Interviewer: A phenylalanine stands out from a helix on our target, subunit IIB of a mannose/fructose/N-acetylgalactosamine PTS transporter from the Terrabacteria group.

The target sequence is: MIVQVRLDERLIHGEVTTKWLSHLKATHIVVVNDAMANDKFQRNLLKMSVPTNYKCLILSVEKAIDILNDTRSEKLAIFVVVRNPQDLLTLVENVPSINEVNIANFGYLVKADVENKTMINRCLSLDEDDIRCIRLVQEKVPNNYHQVLSDTQKINIKI

The starting design, an 84-residue minibinder, is: DEDKKELQKIVKEIFKRMLKKTKNPFLKIVLKRYKKYIFKEIKNKGISFKELKKLLKQILYHIKIRYGDNGFDFKELLKIVNKV

Folding the sequences together gives this model.
């Protein structure tokens, strides 16, 4: 069972990620990113950032869709993290079991130098295509919110 | 073999500085894992000074992005790495 899909451009966000894993009672974390999945050194660095009591997978988008749609994943408590709105939309469109999305962080590390962005808040700075993708995600997953820290209030955002 | 000892000495110095500065127990665990990983690469694969410099820069970037400053002077750490 996918307990949450989180948009976070840092992927593993230090102690924030560990606190989310505990809060969600997750057993598995799946990091979805093509570049990270194709770089063994980067995968190893990411895996070493996760406490050893959690199973950590670093997958391409295509492989993540395959694994998350496999019926064997239904018995697991899976926390999914994705870097960008485009990959988030692709997951939501191809993984029907995604029922909860946290639009947490994007635009201040990735695309930091891109002009003509809408600054929603200190955590979200979005270009036109990011906005398009997130709106489609919000249409498809009604249970969506903005919550950076697991002990703070969920915020309903209108992108 | 002498190159391996010199590379390990450089790694020990950089991680000693980071471990001394951070009070974050999760980051201490991660730093120890990174140190062990690099030692294994040096011992088993015989990496060059240029390769070590690249690995250390990537590790510092990962730490900065995922854990923030944590009392580190990343400019100073990068200066040490760049002298490798």
């Amino acid at each position: 069972m996918i307990v949450q899909v989180r948009l976070d451009e840092r992927l593993i966000h230090g102690e924030v990620t560990t606190k989310w894993l505990s809060h969600l009672k997750a057993t598995h974390i799946v990091v979805v990113n093509d570049a990270m999945a194709n770089d063994k050194f980067q995968r190893n660095l990411l895996k070493m950032s996760v406490p050893t009591n959690y199973k950590c997978l670093i997958l391409s988008v295509e492989k993540a869709i395959d694994i998350l749609n496999d019926t064997r994943s239904e018995k697991l408590a899976i926390f999914v993290v994705v870097r960008n709105p485009q990959d988030l939309l692709t997951l939501v469109e191809n993984v029907p079991s995604i029922n909860e999305v946290n639009i947490a962080n994007f635009g201040y590390l990735v695309k930091a130098d891109v002009e003509n962005k809408t600054m929603i808040n200190r955590c979200l700075s979005l270009d036109e295509d990011d906005i398009r993708c997130i709106r489609l995600v919000q249409e498809k997953v009604p249970n969506n919110y903005h919550q950076v820290l697991s002990d703070t209030q969920k915020i309903n955002i209108k992108i | 073999d002498e190159d391996k000892k010199e590379l390990q000495k450089i790694v020990k110095e950089i991680f000693k500085r980071m471990l001394k500065k951070t009070k974050n127990p999760f980051l201490k665990i991660v730093l120890k894992r990174y140190k062990k990983y690099i030692f294994k690469e040096i011992k088993n694969k015989g990496i060059s000074f240029k390769e070590l410099k690249k690995l250390l820069k990537q590790i510092l970037y990962h730490i900065k992005i995922r854990y923030g400053d944590n009392g580190f002077d990343f400019k100073e750490l990068l200066k040490i790495v760049n002298k490798v």

How do they meet?

Designer: The binder's second and third helices lie against that residue, Phe41, and the target's nearby Leu45, Leu46 and Met48. The third also reaches the target loop running from Arg10 to Gly14. All structures and binding changes here are computed predictions, not measurements.

Interviewer: In the binder, do phenylalanine 26 to tyrosine and tyrosine 67 to arginine reduce affinity?

Designer: Yes, predicted affinity falls, so the starting design remains the current lead. Tyr26 adds a hydrogen bond to the backbone of target Ser49, but Arg67 loses the old ring's contact with target Gly14, and binder Ile65 no longer rests against target Arg10. Those losses may outweigh the gain.

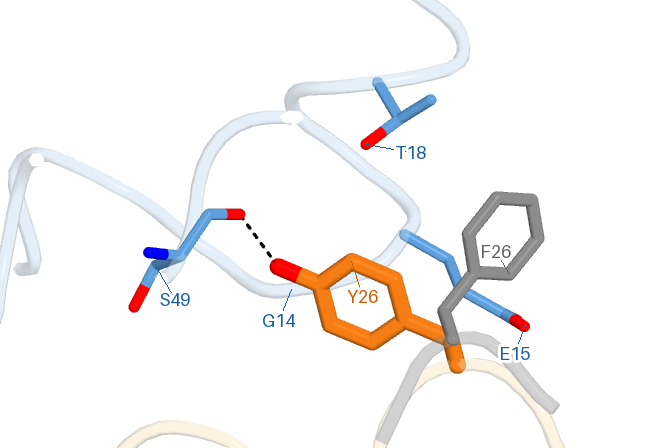
Phenylalanine 26 to tyrosine, with the old side chain gray, the new one orange, and target Gly14, Glu15, Thr18 and Ser49 blue. Here and below, any dashes link polar atoms that lie close in one sampled model; the discussion ignores those that don't recur across predictions.

Interviewer: Do leucine 55 to isoleucine and isoleucine 65 to arginine hurt binding?

Designer: Yes, predicted binding suffers badly, and no reliable complex emerges. In the current lead, Leu55 touches target Phe41, while Ile65 lies against target Arg10 and Leu109. Placing arginine beside Arg10 may bring charge repulsion.

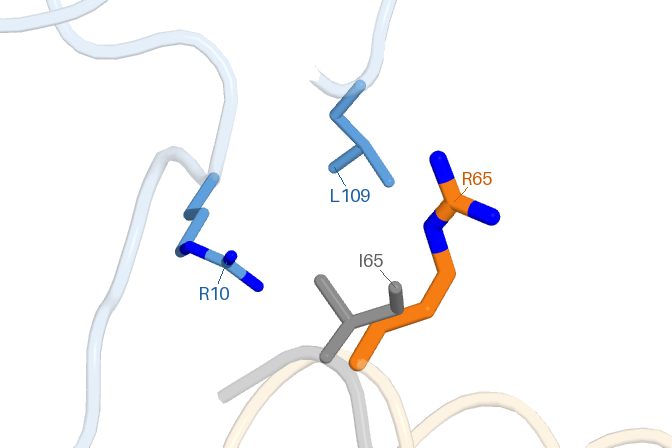
Isoleucine 65 to arginine, beside target Arg10 and Leu109.

Interviewer: With asparagine 24 to lysine, arginine 33 to tryptophan, leucine 55 to tyrosine and isoleucine 65 to tyrosine, does the mutant hold on as well?

Designer: No, it is predicted to hold far less well, and its placement is uncertain. Binder Arg33 normally hydrogen-bonds to the backbone of target Met48 and Val50, a bridge tryptophan is unlikely to reproduce. Any of the other replacements could also contribute.

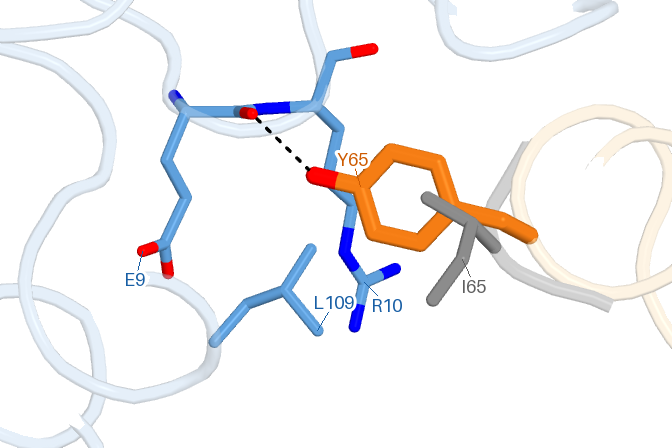
Isoleucine 65 to tyrosine, near target Glu9, Arg10 and Leu109.

Interviewer: Do tyrosine 34 to phenylalanine and arginine 66 to glutamate reduce affinity?

Designer: Yes, modelled affinity drops sharply, leaving no trustworthy structure. Binder Arg66 ordinarily hydrogen-bonds to the backbone of target Arg10 and lies along target Ile12 and Leu46. Glutamate might seem suited to the target's nearby Arg83, but its shorter side chain cannot donate hydrogen bonds, which may matter more.

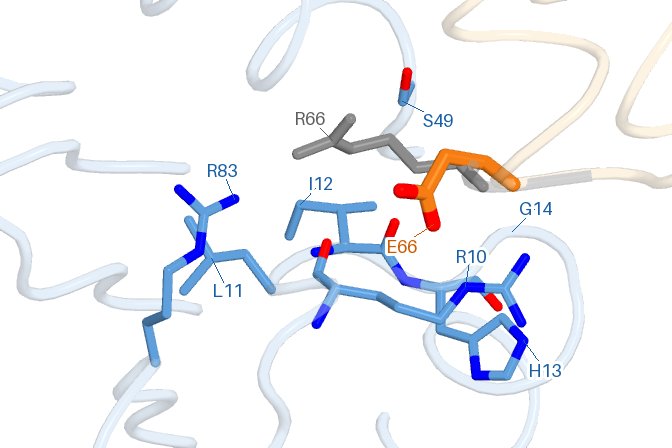
Arginine 66 to glutamate, with target Arg10, Ile12, Gly14 and Arg83.

Interviewer: Do valine 30 to asparagine and tyrosine 37 to phenylalanine hurt binding?

Designer: Yes, severely in the prediction, with no dependable bound arrangement. Val30 normally sits against target Ser49, and Tyr37 hydrogen-bonds to target Asn44. Making the first polar and removing the second's hydroxyl could each be costly.

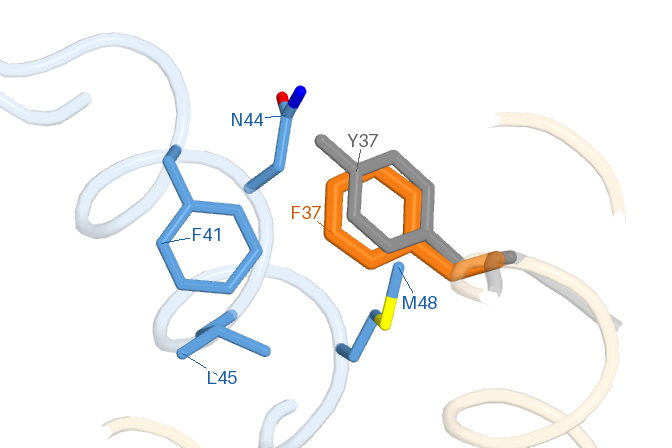
Tyrosine 37 to phenylalanine, among target Phe41, Asn44, Leu45 and Met48.

Interviewer: With tyrosine 34 to phenylalanine and leucine 55 to tyrosine, does the binder still hold on as well?

Designer: Yes, and its predicted hold is far better, so this becomes the current lead. Phe34 gives up a hydrogen bond to the backbone of target Leu45 but stays against Leu45 and Met48. Tyr55 keeps the contact with target Phe41, which binder Ile38 now joins. Fuller enclosure of that ring may explain the gain, despite binder Lys45 approaching the like-charged target Lys40. Both replacements appear in earlier losing mutants, so their companions matter.

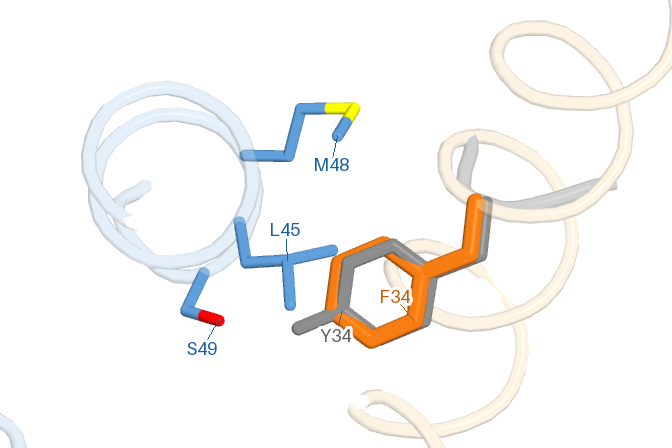
Tyrosine 34 to phenylalanine, beside target Leu45, Met48 and Ser49.

Interviewer: From there, do arginine 33 to alanine and tyrosine 55 to arginine reduce affinity?

Designer: Yes, computed affinity falls. Ala33 still touches target Met48 but loses arginine's hydrogen bonds to the target backbone, and binder Val30 leaves target Ser49. Arg55 still meets target Phe41, so the visible losses point toward position 33 without isolating it.

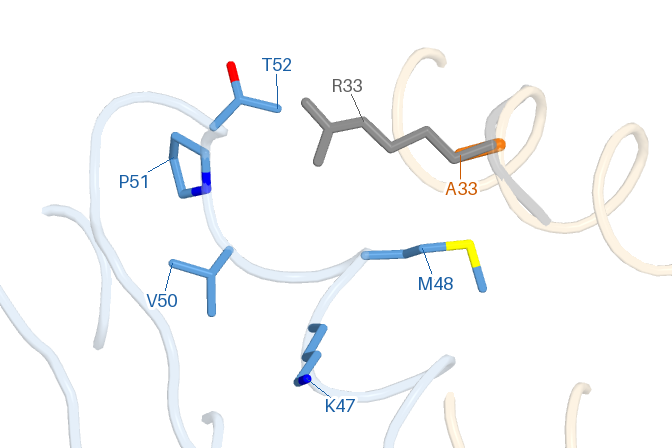
Arginine 33 to alanine, near target Met48, Val50 and Pro51.

Interviewer: Do arginine 33 to glutamate and phenylalanine 34 to isoleucine hurt binding?

Designer: Yes, predicted binding is much weaker. Ile34 keeps the contacts with target Leu45 and Met48, but Glu33 only grazes Met48 and cannot donate to backbone carbonyls, a plausible cause. Binder Val30 loses target Ser49 and binder Arg66 loses a bond to the backbone of target Ile12, although binder Tyr67 gains one to Ser49.

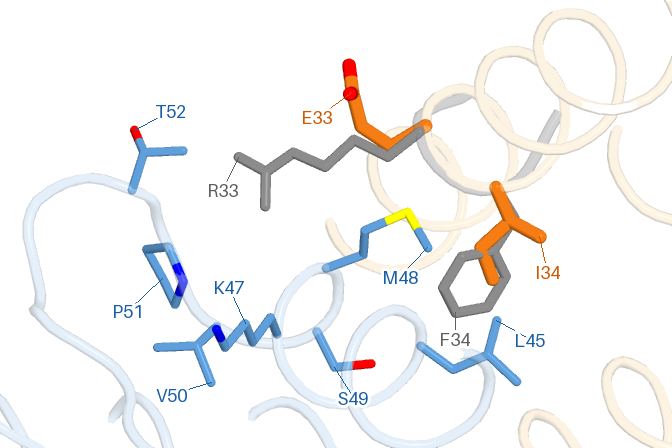
Phenylalanine 34 to isoleucine and arginine 33 to glutamate, with target Leu45, Met48 and Val50.

Interviewer: Does the mutant with phenylalanine 26 to leucine and valine 30 to glutamine hold on as well?

Designer: No, its expected hold is far weaker. Leu26 still touches target Glu15. Gln30 gains hydrogen bonds to the backbone of target Met48 and Ser49, but binder Arg33 loses its bond to target Val50. Glutamine may be competing with arginine for the same stretch of backbone.

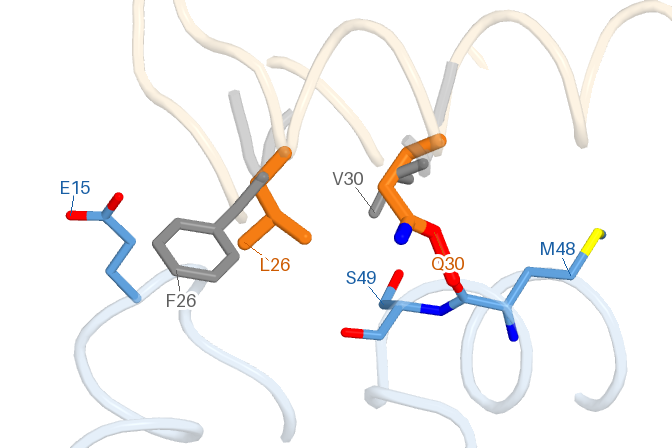
Valine 30 to glutamine and phenylalanine 26 to leucine, with target Glu15, Met48 and Ser49.

Interviewer: Do valine 30 to glutamate and arginine 33 to isoleucine reduce affinity?

Designer: Yes, predicted affinity falls steeply, and the binder finds no convincing position. Isoleucine cannot supply arginine's hydrogen bonds, and glutamate may bury a charge where valine meets target Ser49.

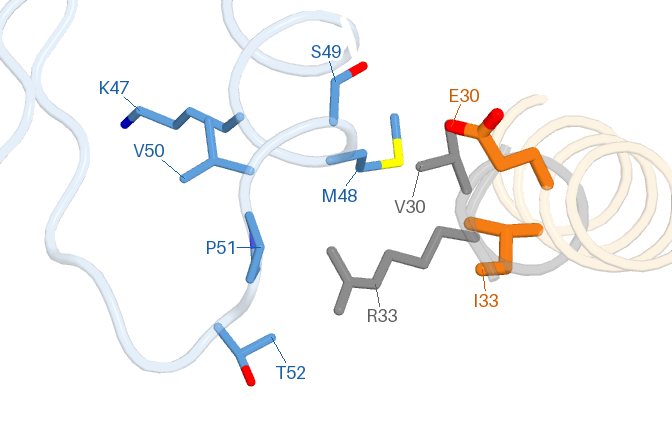
Arginine 33 to isoleucine and valine 30 to glutamate, near target Met48, Ser49 and Val50.

Interviewer: Take asparagine 24 to histidine, arginine 33 to glutamine, tyrosine 55 to histidine and arginine 66 to lysine. Do they hurt binding?

Designer: Yes, modelled binding is far worse, and the complex is too uncertain to read. Both binder arginines that bond to the target backbone are gone. Lysine keeps the charge but lacks arginine's flat, branched hydrogen-bonding tip, which may be part of the trouble.

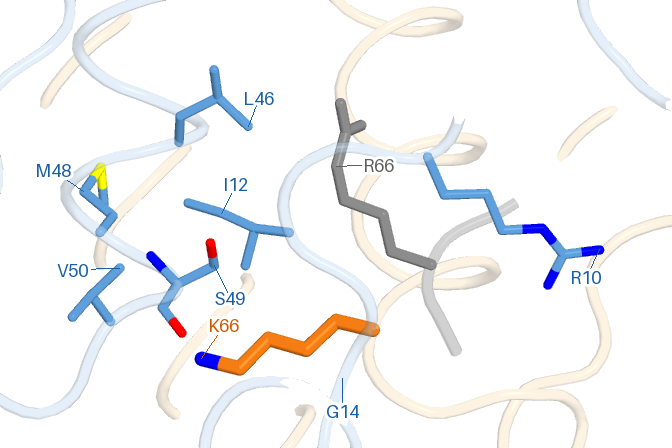
Arginine 66 to lysine, with target Arg10, Ile12, Gly14 and Leu46.

Interviewer: With phenylalanine 34 to isoleucine and tyrosine 67 to phenylalanine, does the binder hold on as well?

Designer: Yes, it is predicted to hold better, and this becomes the current lead. Ile34 stays against target Leu45 and Met48, while Phe67 touches target Ser49 as well as Gly14. Binder His62 gains a bond to the backbone of target Leu45, and binder Arg66 loses its bond to target Ile12. Since Ile34 is tolerated here, Glu33 looks the likelier culprit in their earlier pairing.

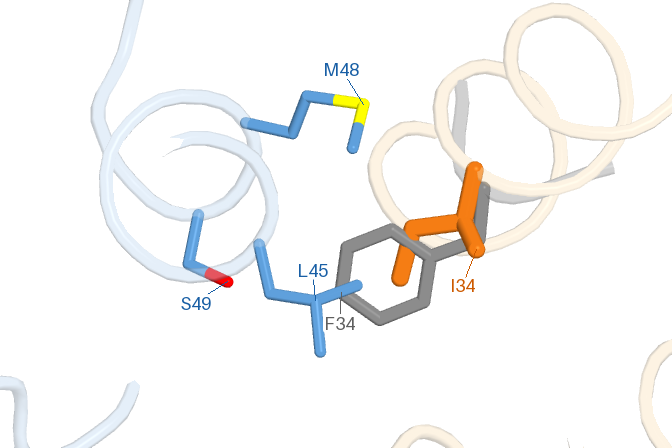
Phenylalanine 34 to isoleucine, beside target Leu45, Met48 and Ser49.

Interviewer: Do lysine 21 to glutamine and glutamine 58 to glutamate reduce affinity?

Designer: No, computed affinity stays about the same, and neither is kept. Binder position 21 has no lasting target contact either way. Glu58 still lies against target Phe41, and its closeness to the negative Asp39 of the target appears to be tolerated.

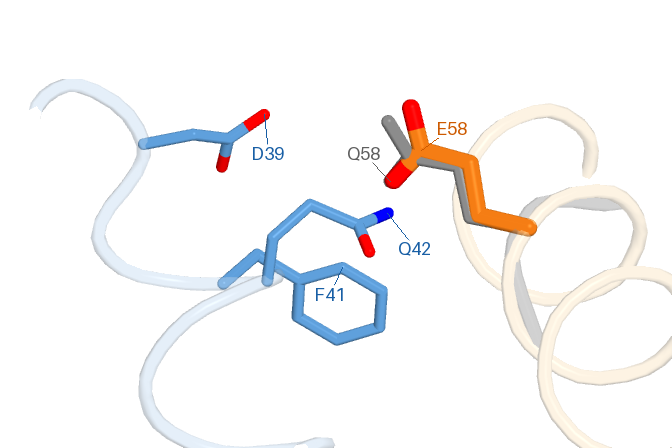
Glutamine 58 to glutamate, near target Asp39, Phe41 and Gln42.

Interviewer: Do phenylalanine 26 to tyrosine, tyrosine 37 to lysine, arginine 66 to glutamine and phenylalanine 67 to tyrosine hurt binding?

Designer: Yes, the predicted loss is large. Lys37 keeps target Met48 but lets go of Phe41 and Asn44. Gln66 gains a bond to target Ser49 while losing Arg10 and Leu46. Binder positions 26, 38 and 67 also lose target Pro51, Phe41 and Ser49, respectively, so the damage seems widely spread.

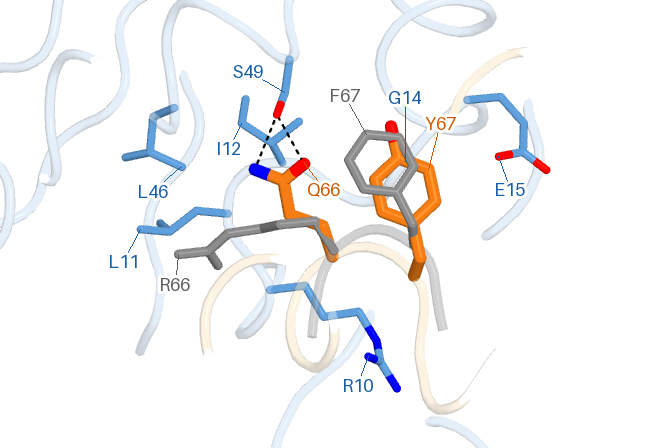
Arginine 66 to glutamine and phenylalanine 67 to tyrosine, with target Arg10, Ile12, Gly14 and Ser49.

Interviewer: Does the mutant with glutamine 58 to methionine and isoleucine 59 to methionine hold on as well?

Designer: Yes, about as well in the prediction, so the current lead stands. Met58 touches target Gln42 as well as Phe41, position 59 trades target Phe41 for Leu45, and binder Phe26 leaves target Glu15. These shifts may simply cancel.

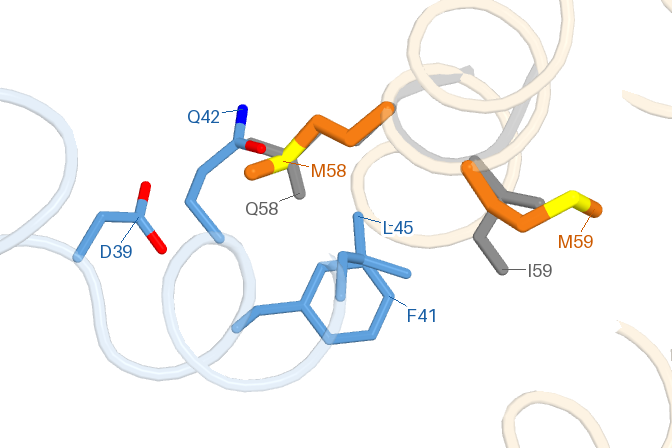
Glutamine 58 to methionine and isoleucine 59 to methionine, near target Phe41, Gln42 and Leu45.

Interviewer: Do glutamate 41 to isoleucine, isoleucine 59 to tyrosine, tyrosine 61 to glutamate and histidine 62 to phenylalanine reduce affinity?

Designer: No, they raise predicted affinity, and all pass into the current lead. Binder Ile41 reaches target Phe41, where glutamate makes no stable contact. Phe62 gives up histidine's hydrogen bonds to target Leu45 and Ser49 but still covers Leu45 and Leu46. Tyr59 only brushes the target, and Glu61 loses a faint contact with target Leu109. A more hydrophobic face may explain the gain, though no single replacement can claim it.

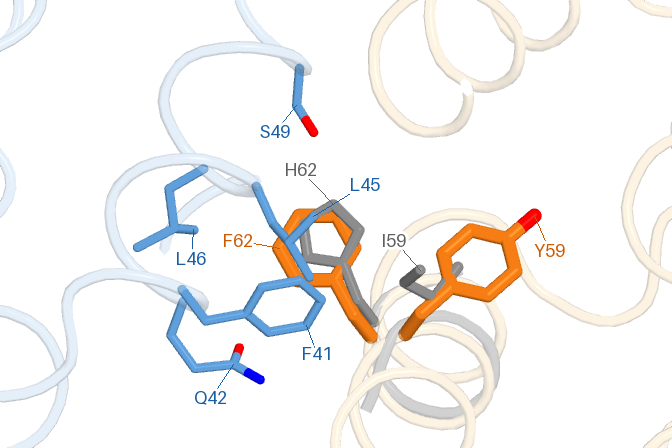
Histidine 62 to phenylalanine and isoleucine 59 to tyrosine, with target Phe41, Leu45 and Leu46.

Interviewer: Do arginine 33 to asparagine and arginine 66 to lysine hurt binding?

Designer: Yes, expected binding is far poorer, with no credible docked structure. Asparagine is probably too short to bridge target Met48 and Val50, and lysine may not reproduce arginine's fit against the backbone of target Arg10.

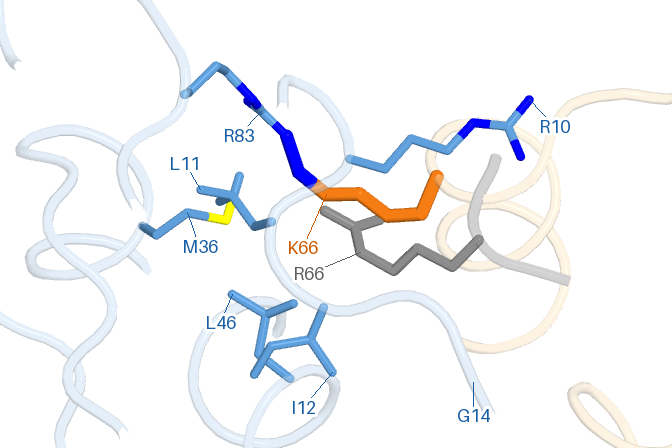
Arginine 66 to lysine, among target Arg10, Ile12, Leu46 and Arg83.

Interviewer: With phenylalanine 26 to tyrosine and tyrosine 37 to glutamate, does the binder hold on as well?

Designer: No, its modelled hold is much weaker. Tyr26 trades target Pro51 for Thr18, and Glu37 keeps only target Met48. Binder Ile38 and Ile41 leave target Phe41, and binder Arg66 leaves target Leu46, although binder Tyr59 settles against Phe41 and Leu45. The ring of binder Tyr37 may help organize its neighbours.

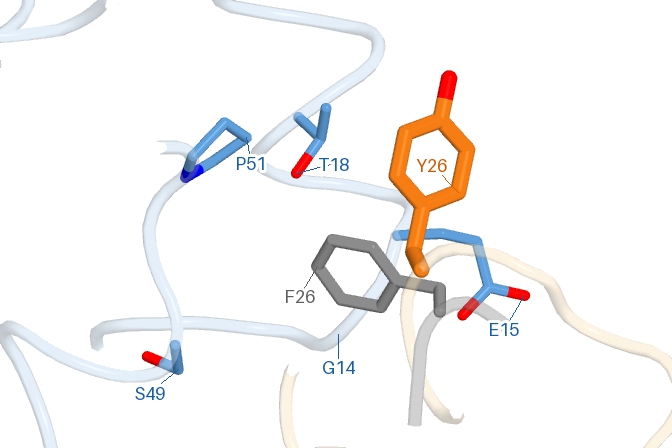
Phenylalanine 26 to tyrosine, near target Glu15, Thr18 and Pro51.

Interviewer: Which design comes out best overall?

Designer: The current lead, predicted to bind far better than the start, with a confidently modelled interface. It carries Ile34, Ile41, Tyr55, Tyr59, Glu61, Phe62 and Phe67.

Its sequence is: DEDKKELQKIVKEIFKRMLKKTKNPFLKIVLKRIKKYIFKIIKNKGISFKELKKYLKQYLEFIKIRFGDNGFDFKELLKIVNKV

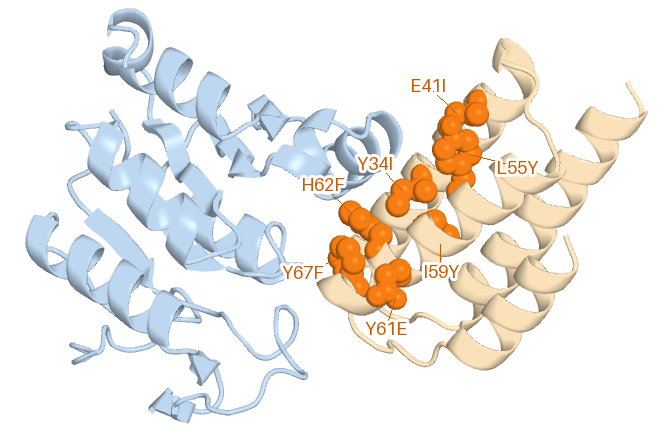
The whole final complex, with the target pale blue, the binder pale orange and side chains that differ from the start as orange spheres.

Interviewer: So what does this target want from a binder?

Designer: The predictions favor hydrophobic cover for the target helix. Binder Tyr37, Ile38, Ile41 and Tyr55 surround target Phe41, with Tyr37 also bonding to target Asn44. Isoleucine or phenylalanine at binder position 34 meets target Leu45 and Met48, and binder Phe62 covers target Leu45 and Leu46. Binder positions 58 and 59 tolerate some variety.

Around that patch, they favor arginines at binder positions 33 and 66 to hydrogen-bond to the target backbone, with nonpolar support nearby: Phe26 against target Glu15 and Pro51, Val30 against target Ser49, Ile65 against target Arg10 and Leu109, and Phe67 against target Gly14 and Ser49.

They disfavor replacing either arginine, putting a polar side chain at 30, giving up Phe26 or Tyr37, or enlarging Ile65. Every mutant combines replacements, so each of these preferences is an inference, best supported where it recurs, as it does for the arginines.